Researcher: The target is a DUF4279 domain-containing protein from Nocardia cyriacigeorgica: MPAEWTSPNSVLVVTREDLDPHEISRRLGMKPTIALAPDKSRSFKNGAGLWSVAASEGTGTSTGAQIEALSSSILPVRPQLEALGQEGYSIELLIIGHVSGVHQIHISPNIFRSLQSLDLPVAFITRRSASEEDLFWANFEAQT

The starting design is a 67-residue minibinder: SNKKELGDKELTKVEVVLIGFYEKRLDKAKRLLEQAKKEGEGNKEMIELLERVIKSLEEKIEEVKNN

Predicted structure:
């Protein structure tokens, strides 16, 4: 059977040249996983600001579970995200996984409906994987 | 951006997120390694595994930063 994606990382990402991460946290009522204030010395996009939140830690081994958890967290703040979009923020879902050879992601109809309900751009992104490390994390996170 | 002439590349939002993900795992692996070392000699195989996991994560972070 084809192997699934490993080490999935599903996140909501908000960017703008002058993004203040504290203001995004306040407006969304959410604590970020990554917060970068604007800083011209930093390598990201001419020093632009970035705010992102990952799916909660307890959902770390399944892309589907991460999407469900993230959707549950951000659907209640869809109006605030729409307002941010109208103010010129870039808002996107990144569904990241690790693959080697012929791997698959299996997305049920329920997961597609969850993505659709968020009404946000979604990018599916892959990175090289298939190491002792990826198996370690898959087993470790499944037990915790 | 022409930051590459300084030896740095401009990171995309995806690359920033990936580095953050790997760094969180690296920190956790280092904490697990420290604990395994404190728990005594029965942990040699786990210590060696964690050291390899840490090296792999460090290499992935460098690949993102330098690619």

How does it sit?

Modeller: Every structure and binding outcome here is a computational prediction, not a measurement. The binder's first helix lays Lys13, Val14, Val16 and Val17 across the target's strands, with Phe21 and Tyr22 by target His98. In the preceding loop, Leu11 makes a backbone hydrogen bond with target Ser43. Both binder helices meet a target helix bearing Phe136, Trp137 and Phe140, and the second also forms salt bridges with target Arg127, Glu132 and Glu133.

Researcher: Is the design with Val17→Leu, Phe21→Tyr, Tyr22→Phe and Glu63→Met worth pursuing?

Modeller: No, it is predicted to bind far worse. Originally, Val17 rests on target Val11 and Ile96, both rings touch target His98, and Glu63 pairs with target Arg127. Phe22 lacks the hydroxyl for Tyr22's hydrogen bond to that histidine, and Met63 has no charge. Either loss could matter, but no reliable pose emerges to show the new contacts.

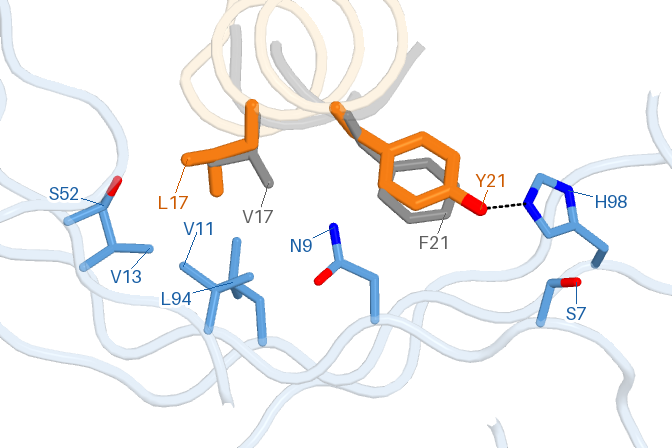
Val17→Leu and Phe21→Tyr near target Asn9, Val11 and His98, with old side chains gray, new ones orange and target residues blue. Dashes in these pictures mark polar contacts in a single prediction; the discussion ignores those that don't recur across predictions.

Researcher: Is combining Phe21→Leu, Tyr22→Trp, Ala29→Asp and Glu63→Phe deleterious to binding?

Modeller: Yes, modelled binding is weaker. The binder shifts, and Leu21 meets target Asn9 and Ile34, giving up the ring's contacts with target Ser7 and His98. Trp22 only grazes that histidine, Asp29 loses alanine's contact with target Trp137, and Phe63 cannot keep the salt bridge. The cost may be shared among these losses.

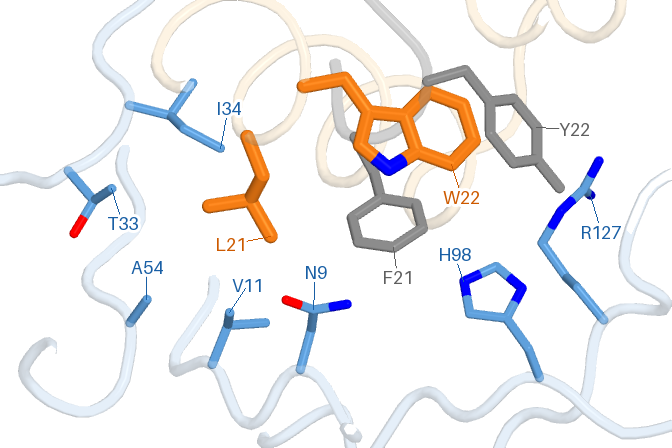
Phe21→Leu and Tyr22→Trp beside target Asn9, Ile34 and His98.

Researcher: Should I prioritize Val17→Glu, Lys24→Asp, Lys60→His and Glu63→Asp when choosing binders to make?

Modeller: Yes, predicted binding rises, and this becomes the running best. Glu17 still touches target Val11, trades target Ile96 for Val13, and hydrogen-bonds to target Ser52. Its carbon stem plausibly suits the valines while its tip reaches the hydroxyl. His60 replaces a salt bridge to target Glu133 with hydrogen bonds to that residue and target Arg127. Asp63 keeps the bridge to that arginine, while Asp24 loses lysine's bridge to target Glu57. No single substitution can take the credit.

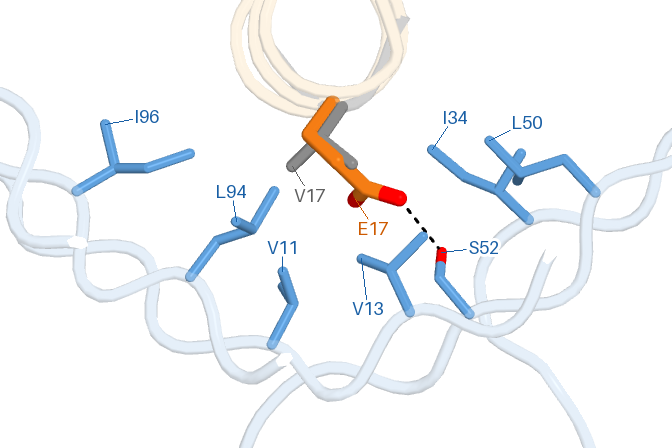
Val17→Glu among target Val11, Val13 and Ser52.

Researcher: From there, is Val16→Leu with Glu17→Asp worth pursuing?

Modeller: No, it is expected to bind far worse, and its placement is uncertain. In the running best, Val16 nestles against target Leu36, Phe44 and Leu50. Leucine may crowd that hydrophobic patch, while aspartate, one carbon shorter than glutamate, may fall short of target Ser52.

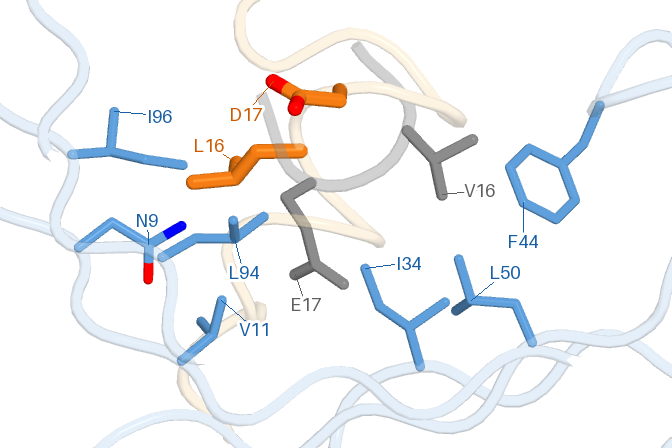
Glu17→Asp and Val16→Leu overlaid on the earlier pose, near target Val11, Phe44 and Leu50.

Researcher: Are Glu10→Pro, Thr12→Ser, Glu17→Ile and His60→Tyr together deleterious?

Modeller: Yes, severely so in the prediction. The binder moves, Pro10 loses glutamate's contact with target Lys45, and Leu11 loses its backbone hydrogen bonds to target Ser43 and Lys45. Proline may restrict the loop's shape. Ser12, like threonine, only brushes target Phe44. Ile17 touches target Val11 but cannot hydrogen-bond to target Ser52, and Tyr60 switches to target His98.

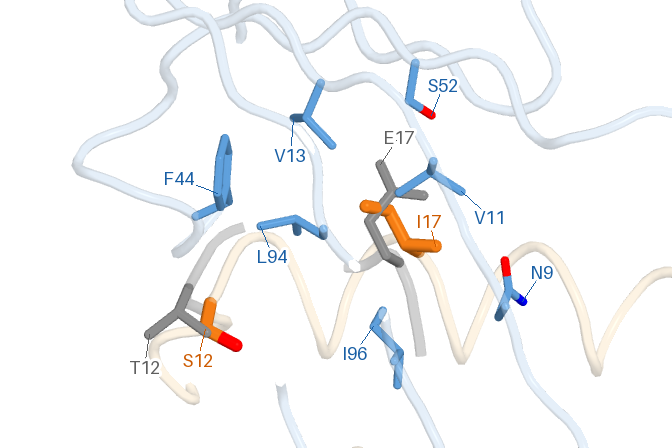
Glu17→Ile and Thr12→Ser with target Val11, Phe44 and Ser52.

Researcher: Should I prioritize Lys13→Ile, Val16→Asp, Glu17→Leu and Asp63→Trp?

Modeller: No, computed binding falls sharply, leaving no dependable pose. Lys13 normally hydrogen-bonds to target Ser90 and pairs with target Glu92. Isoleucine can do neither, and Leu17 and Trp63 remove the carboxylates that engage target Ser52 and Arg127. Asp16 makes the opposite exchange, offering a charge to a hydrophobic patch. Any of these mismatches could contribute.

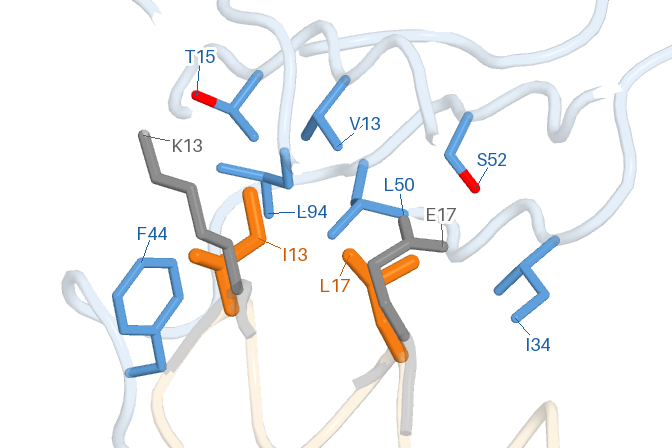
Lys13→Ile and Glu17→Leu near target Val13, Phe44 and Ser52.

Researcher: Is the design with Phe21→Tyr and Leu50→Val worth pursuing?

Modeller: No, it is predicted to bind worse. Tyr21 gains a hydrogen bond to the backbone of target Ser7 but loses contact with target His98. On the second helix, Val50 still touches target Phe136. The new bond may not repay the lost packing, though the smaller valine could also be responsible.

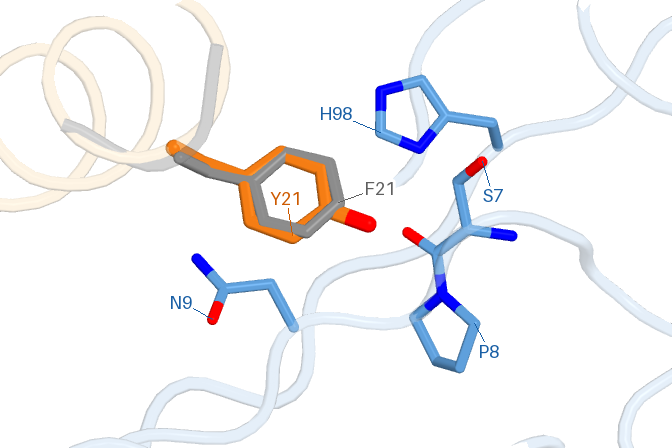
Phe21→Tyr beside target Ser7, Pro8, Asn9 and His98.

Researcher: Is the set Leu11→Phe, Arg25→Ser, Ser56→Arg and Val64→Leu deleterious?

Modeller: Yes, modelled binding is far weaker, and the binder cannot be placed reliably. In the running best, Arg25 hydrogen-bonds to target Ser7 and lies against target Trp137, a span serine probably cannot cover. Leu11 sits on target Ser43, Ser56 hydrogen-bonds to target Glu133, and Val64 is peripheral. The four effects cannot be separated.

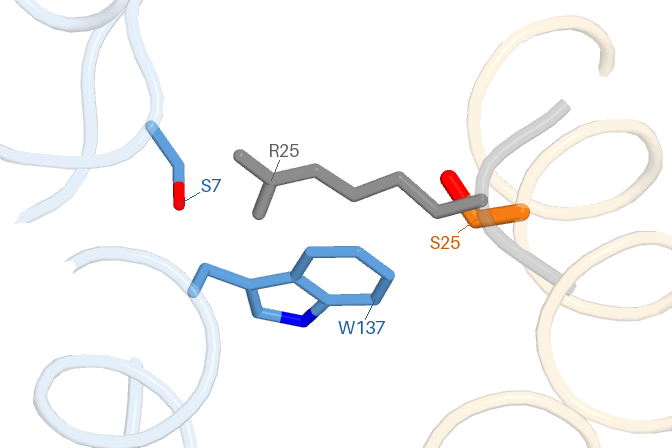
Arg25→Ser superimposed on the earlier pose, with target Ser7 and Trp137.

Researcher: Does a design with Lys4→Glu, Val16→Ala, Phe21→Lys and Val53→Ile deserve priority?

Modeller: No, expected binding drops steeply, with no trustworthy pose. Lys4 has no lasting target contact to lose, whereas Val53 lies against target Phe136 and Trp137, where extra bulk might interfere. Ala16 would fill less of its hydrophobic patch, and Lys21 would replace a flat ring with a flexible, charged chain.

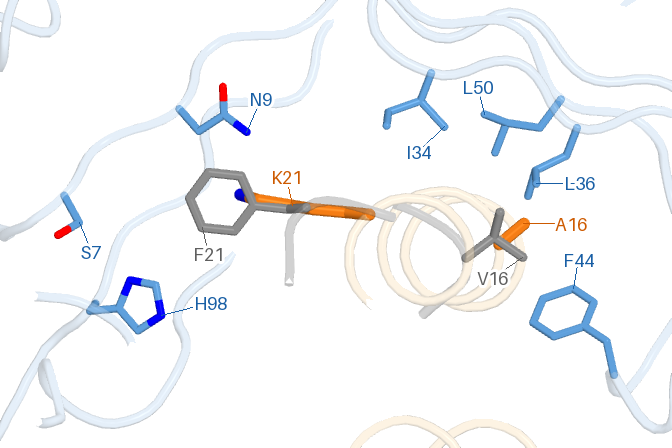
Val16→Ala and Phe21→Lys near target Leu36, Phe44, Leu50 and His98.

Researcher: Is Arg25→Asn with Leu49→Lys worth pursuing?

Modeller: No, it binds worse in the prediction. Neither new side chain holds a steady contact, so position 25 lets go of target Ser7 and Trp137, and position 49 of target Glu132 and Phe136. Binder Arg52 also loses its salt bridge to that glutamate. Placing lysine near an acid evidently does not guarantee a pairing.

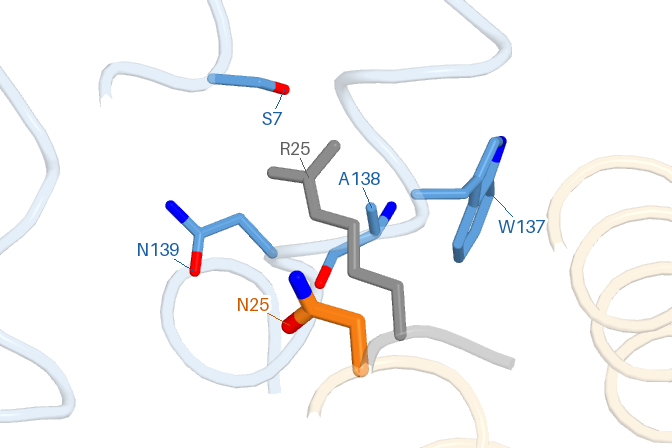
Arg25→Asn with target Ser7 and Trp137.

Researcher: Is Lys9→Leu with Ser56→Arg deleterious?

Modeller: No, it is predicted to be advantageous, and both carry forward into the running best. Serine hydrogen-bonds to target Glu133, whereas Arg56 lies along it and forms a salt bridge. Leu9, in the loop, only skims target Arg42 and Ser43, much as lysine skims the latter. The bridge is a plausible cause, although removing a positive charge near target Arg42 could help too. The earlier design containing Arg56 may have suffered from its other substitutions.

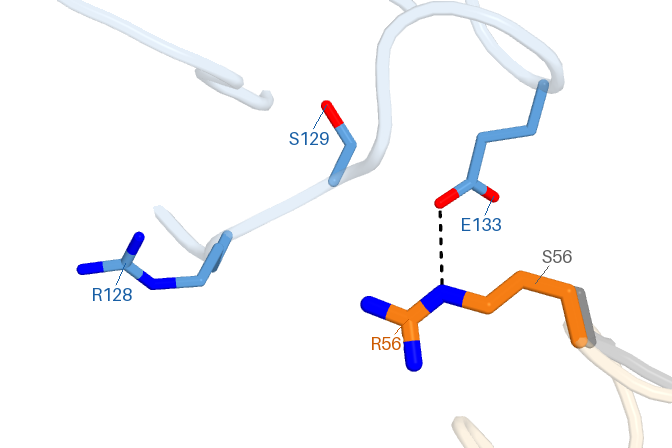
Ser56→Arg beside target Arg128, Ser129 and Glu133.

Researcher: Should I prioritize adding Leu50→Met and Arg56→Lys?

Modeller: No, computed binding falls a long way. The pose changes, with Met50 losing leucine's hold on target Phe136 and Lys56 losing the bridge to target Glu133. Binder Glu10 and Lys28 also part from target Lys45 and Phe140. Keeping the charge is not enough in this pair, though either substitution might drive the movement.

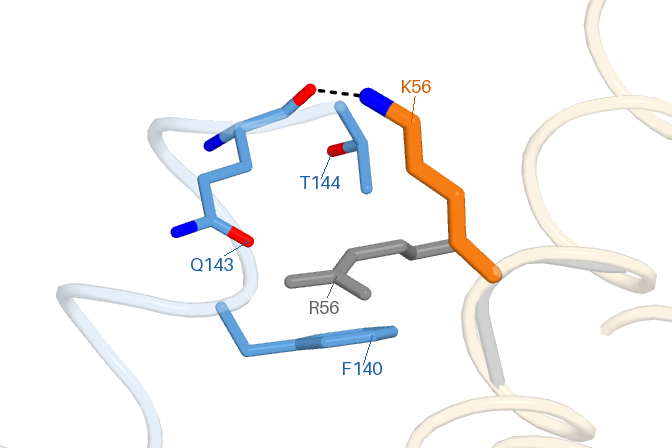
Arg56→Lys with the old binder laid onto the new pose, near target Phe140, Gln143 and Thr144.

Researcher: Is the design with Leu11→Gln, Thr12→Ser, Arg25→Lys and Arg52→His worth pursuing?

Modeller: No, it is expected to bind far worse, and no convincing pose is available. Lysine lacks the broad, flat tip that may help Arg25 engage target Ser7 and Trp137. Histidine, shorter and mostly neutral, is unlikely to preserve Arg52's bridge to target Glu132. The loop substitutions might also disturb packing around target Ser43.

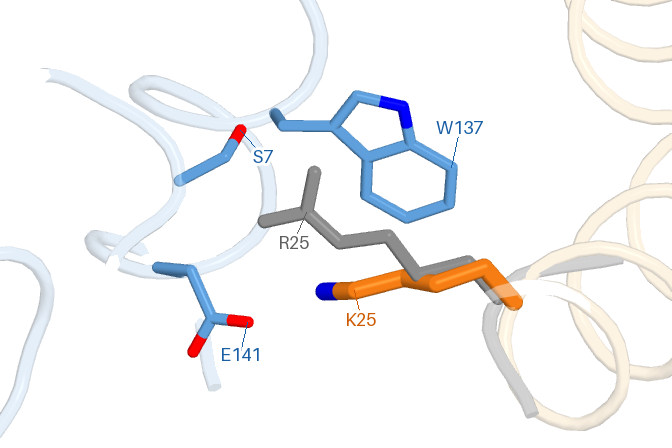
Arg25→Lys overlaid on the earlier pose, with target Ser7, Trp137 and Glu141.

Researcher: Are Phe21→Gln and Asp63→Gln deleterious together?

Modeller: Yes, predicted binding is much weaker. The new contacts are too uncertain to read, but the pair removes both the ring against target Ser7, Asn9 and His98 and the charge facing target Arg127. Neutral, polar glutamine probably replaces neither well.

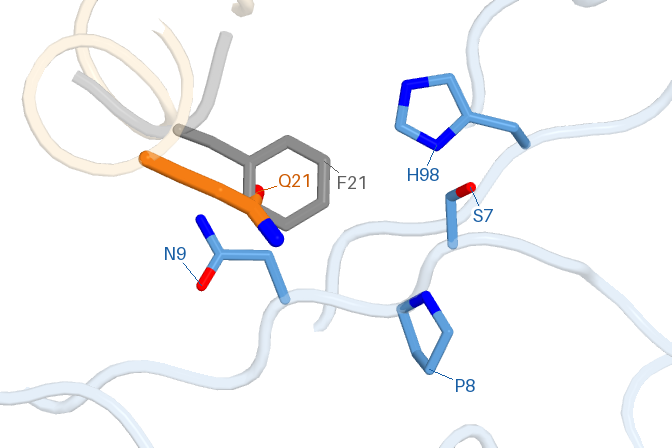
Phe21→Gln placed on the earlier pose, beside target Ser7, Asn9 and His98.

Researcher: Should I prioritize Glu17→Asp, Val53→Ala, Arg56→Asp and Leu57→Val?

Modeller: No, modelled binding falls sharply, without a reliable placement. Asp56 would probably repel target Glu133, which arginine attracts. Asp17 again shortens the reach toward target Ser52, and Ala53 offers less surface to target Phe136 and Trp137. Leu57 only grazes that tryptophan, so it has little direct contact to lose.

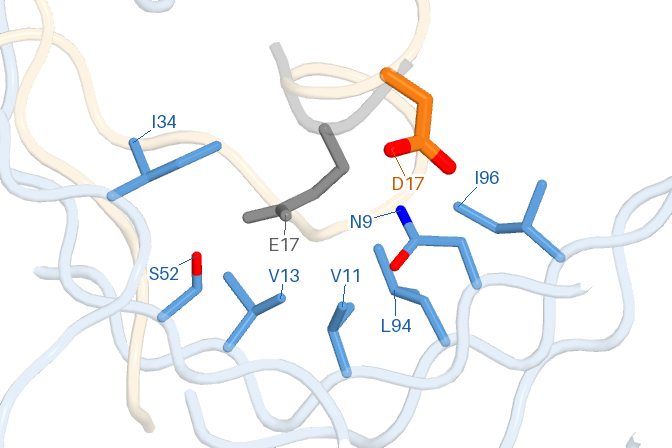
Glu17→Asp superimposed on the earlier pose, among target Val11, Val13 and Ser52.

Researcher: Is Phe21→Tyr with Leu57→Val worth pursuing?

Modeller: No, it is predicted to bind far worse. Tyr21 keeps the contacts with target Asn9 and His98 and hydrogen-bonds to the backbone of target Ser7, although both it and binder Arg25 stop packing against that serine. Val57, like leucine, hardly reaches target Trp137. These small contact changes do not explain so large a drop.

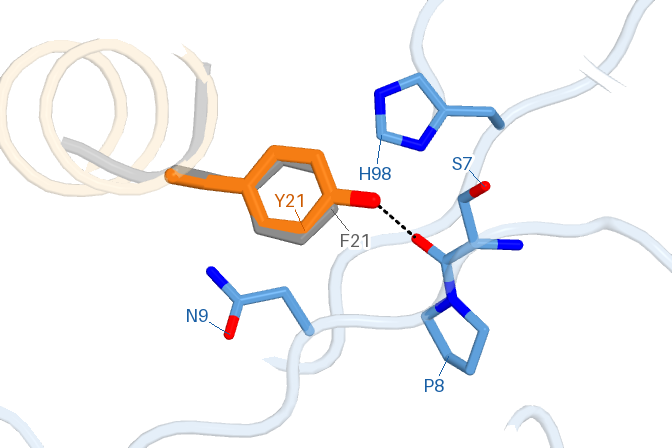
Phe21→Tyr with target Ser7, Pro8, Asn9 and His98.

Researcher: Which design is best overall?

Modeller: The one carrying Lys9→Leu, Val17→Glu, Lys24→Asp, Ser56→Arg, Lys60→His and Glu63→Asp. It is predicted to bind better than the start, with a confidently modelled interface. Its sequence is: SNKKELGDLELTKVEVELIGFYEDRLDKAKRLLEQAKKEGEGNKEMIELLERVIKRLEEHIEDVKNN

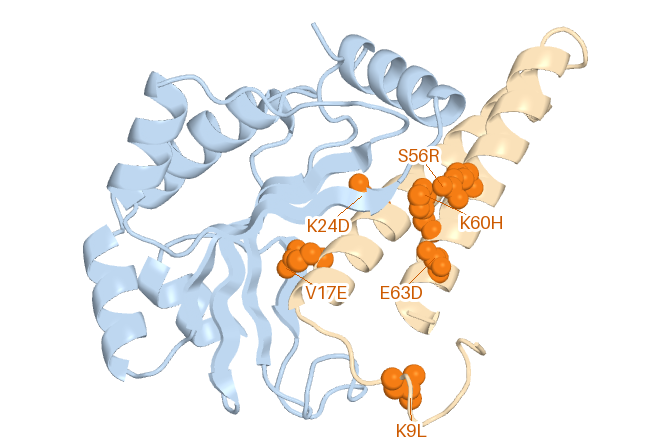
The whole final complex, with the target pale blue, the binder pale orange and side chains that differ from the start as orange spheres.

Researcher: What does this target want from a binder?

Modeller: Since the substitutions come in groups, each position's preference is an inference. Over the target's strands, the predictions favor a compact hydrophobic Val16, a Glu17 long enough to reach target Ser52, and Lys13 combining packing with a hydrogen bond to target Ser90. They favor Phe21 and Tyr22 by target His98, Arg25 spanning target Ser7 and Trp137, and a loop that pairs Leu11's backbone with target Ser43 and Lys45.

On the second helix, they favor hydrophobic Leu49, Leu50 and Val53 against target Phe136, bordered by complementary polar groups: Arg52 for target Glu132, Arg56 and His60 for target Glu133, and Asp63 for target Arg127. They argue against a charge at position 16, an acid at 56 or a short side chain at 25. Even mild exchanges warrant caution, since Phe21→Tyr, Glu17→Asp and arginine to lysine at 25 or 56 appear only in designs with weaker predicted binding.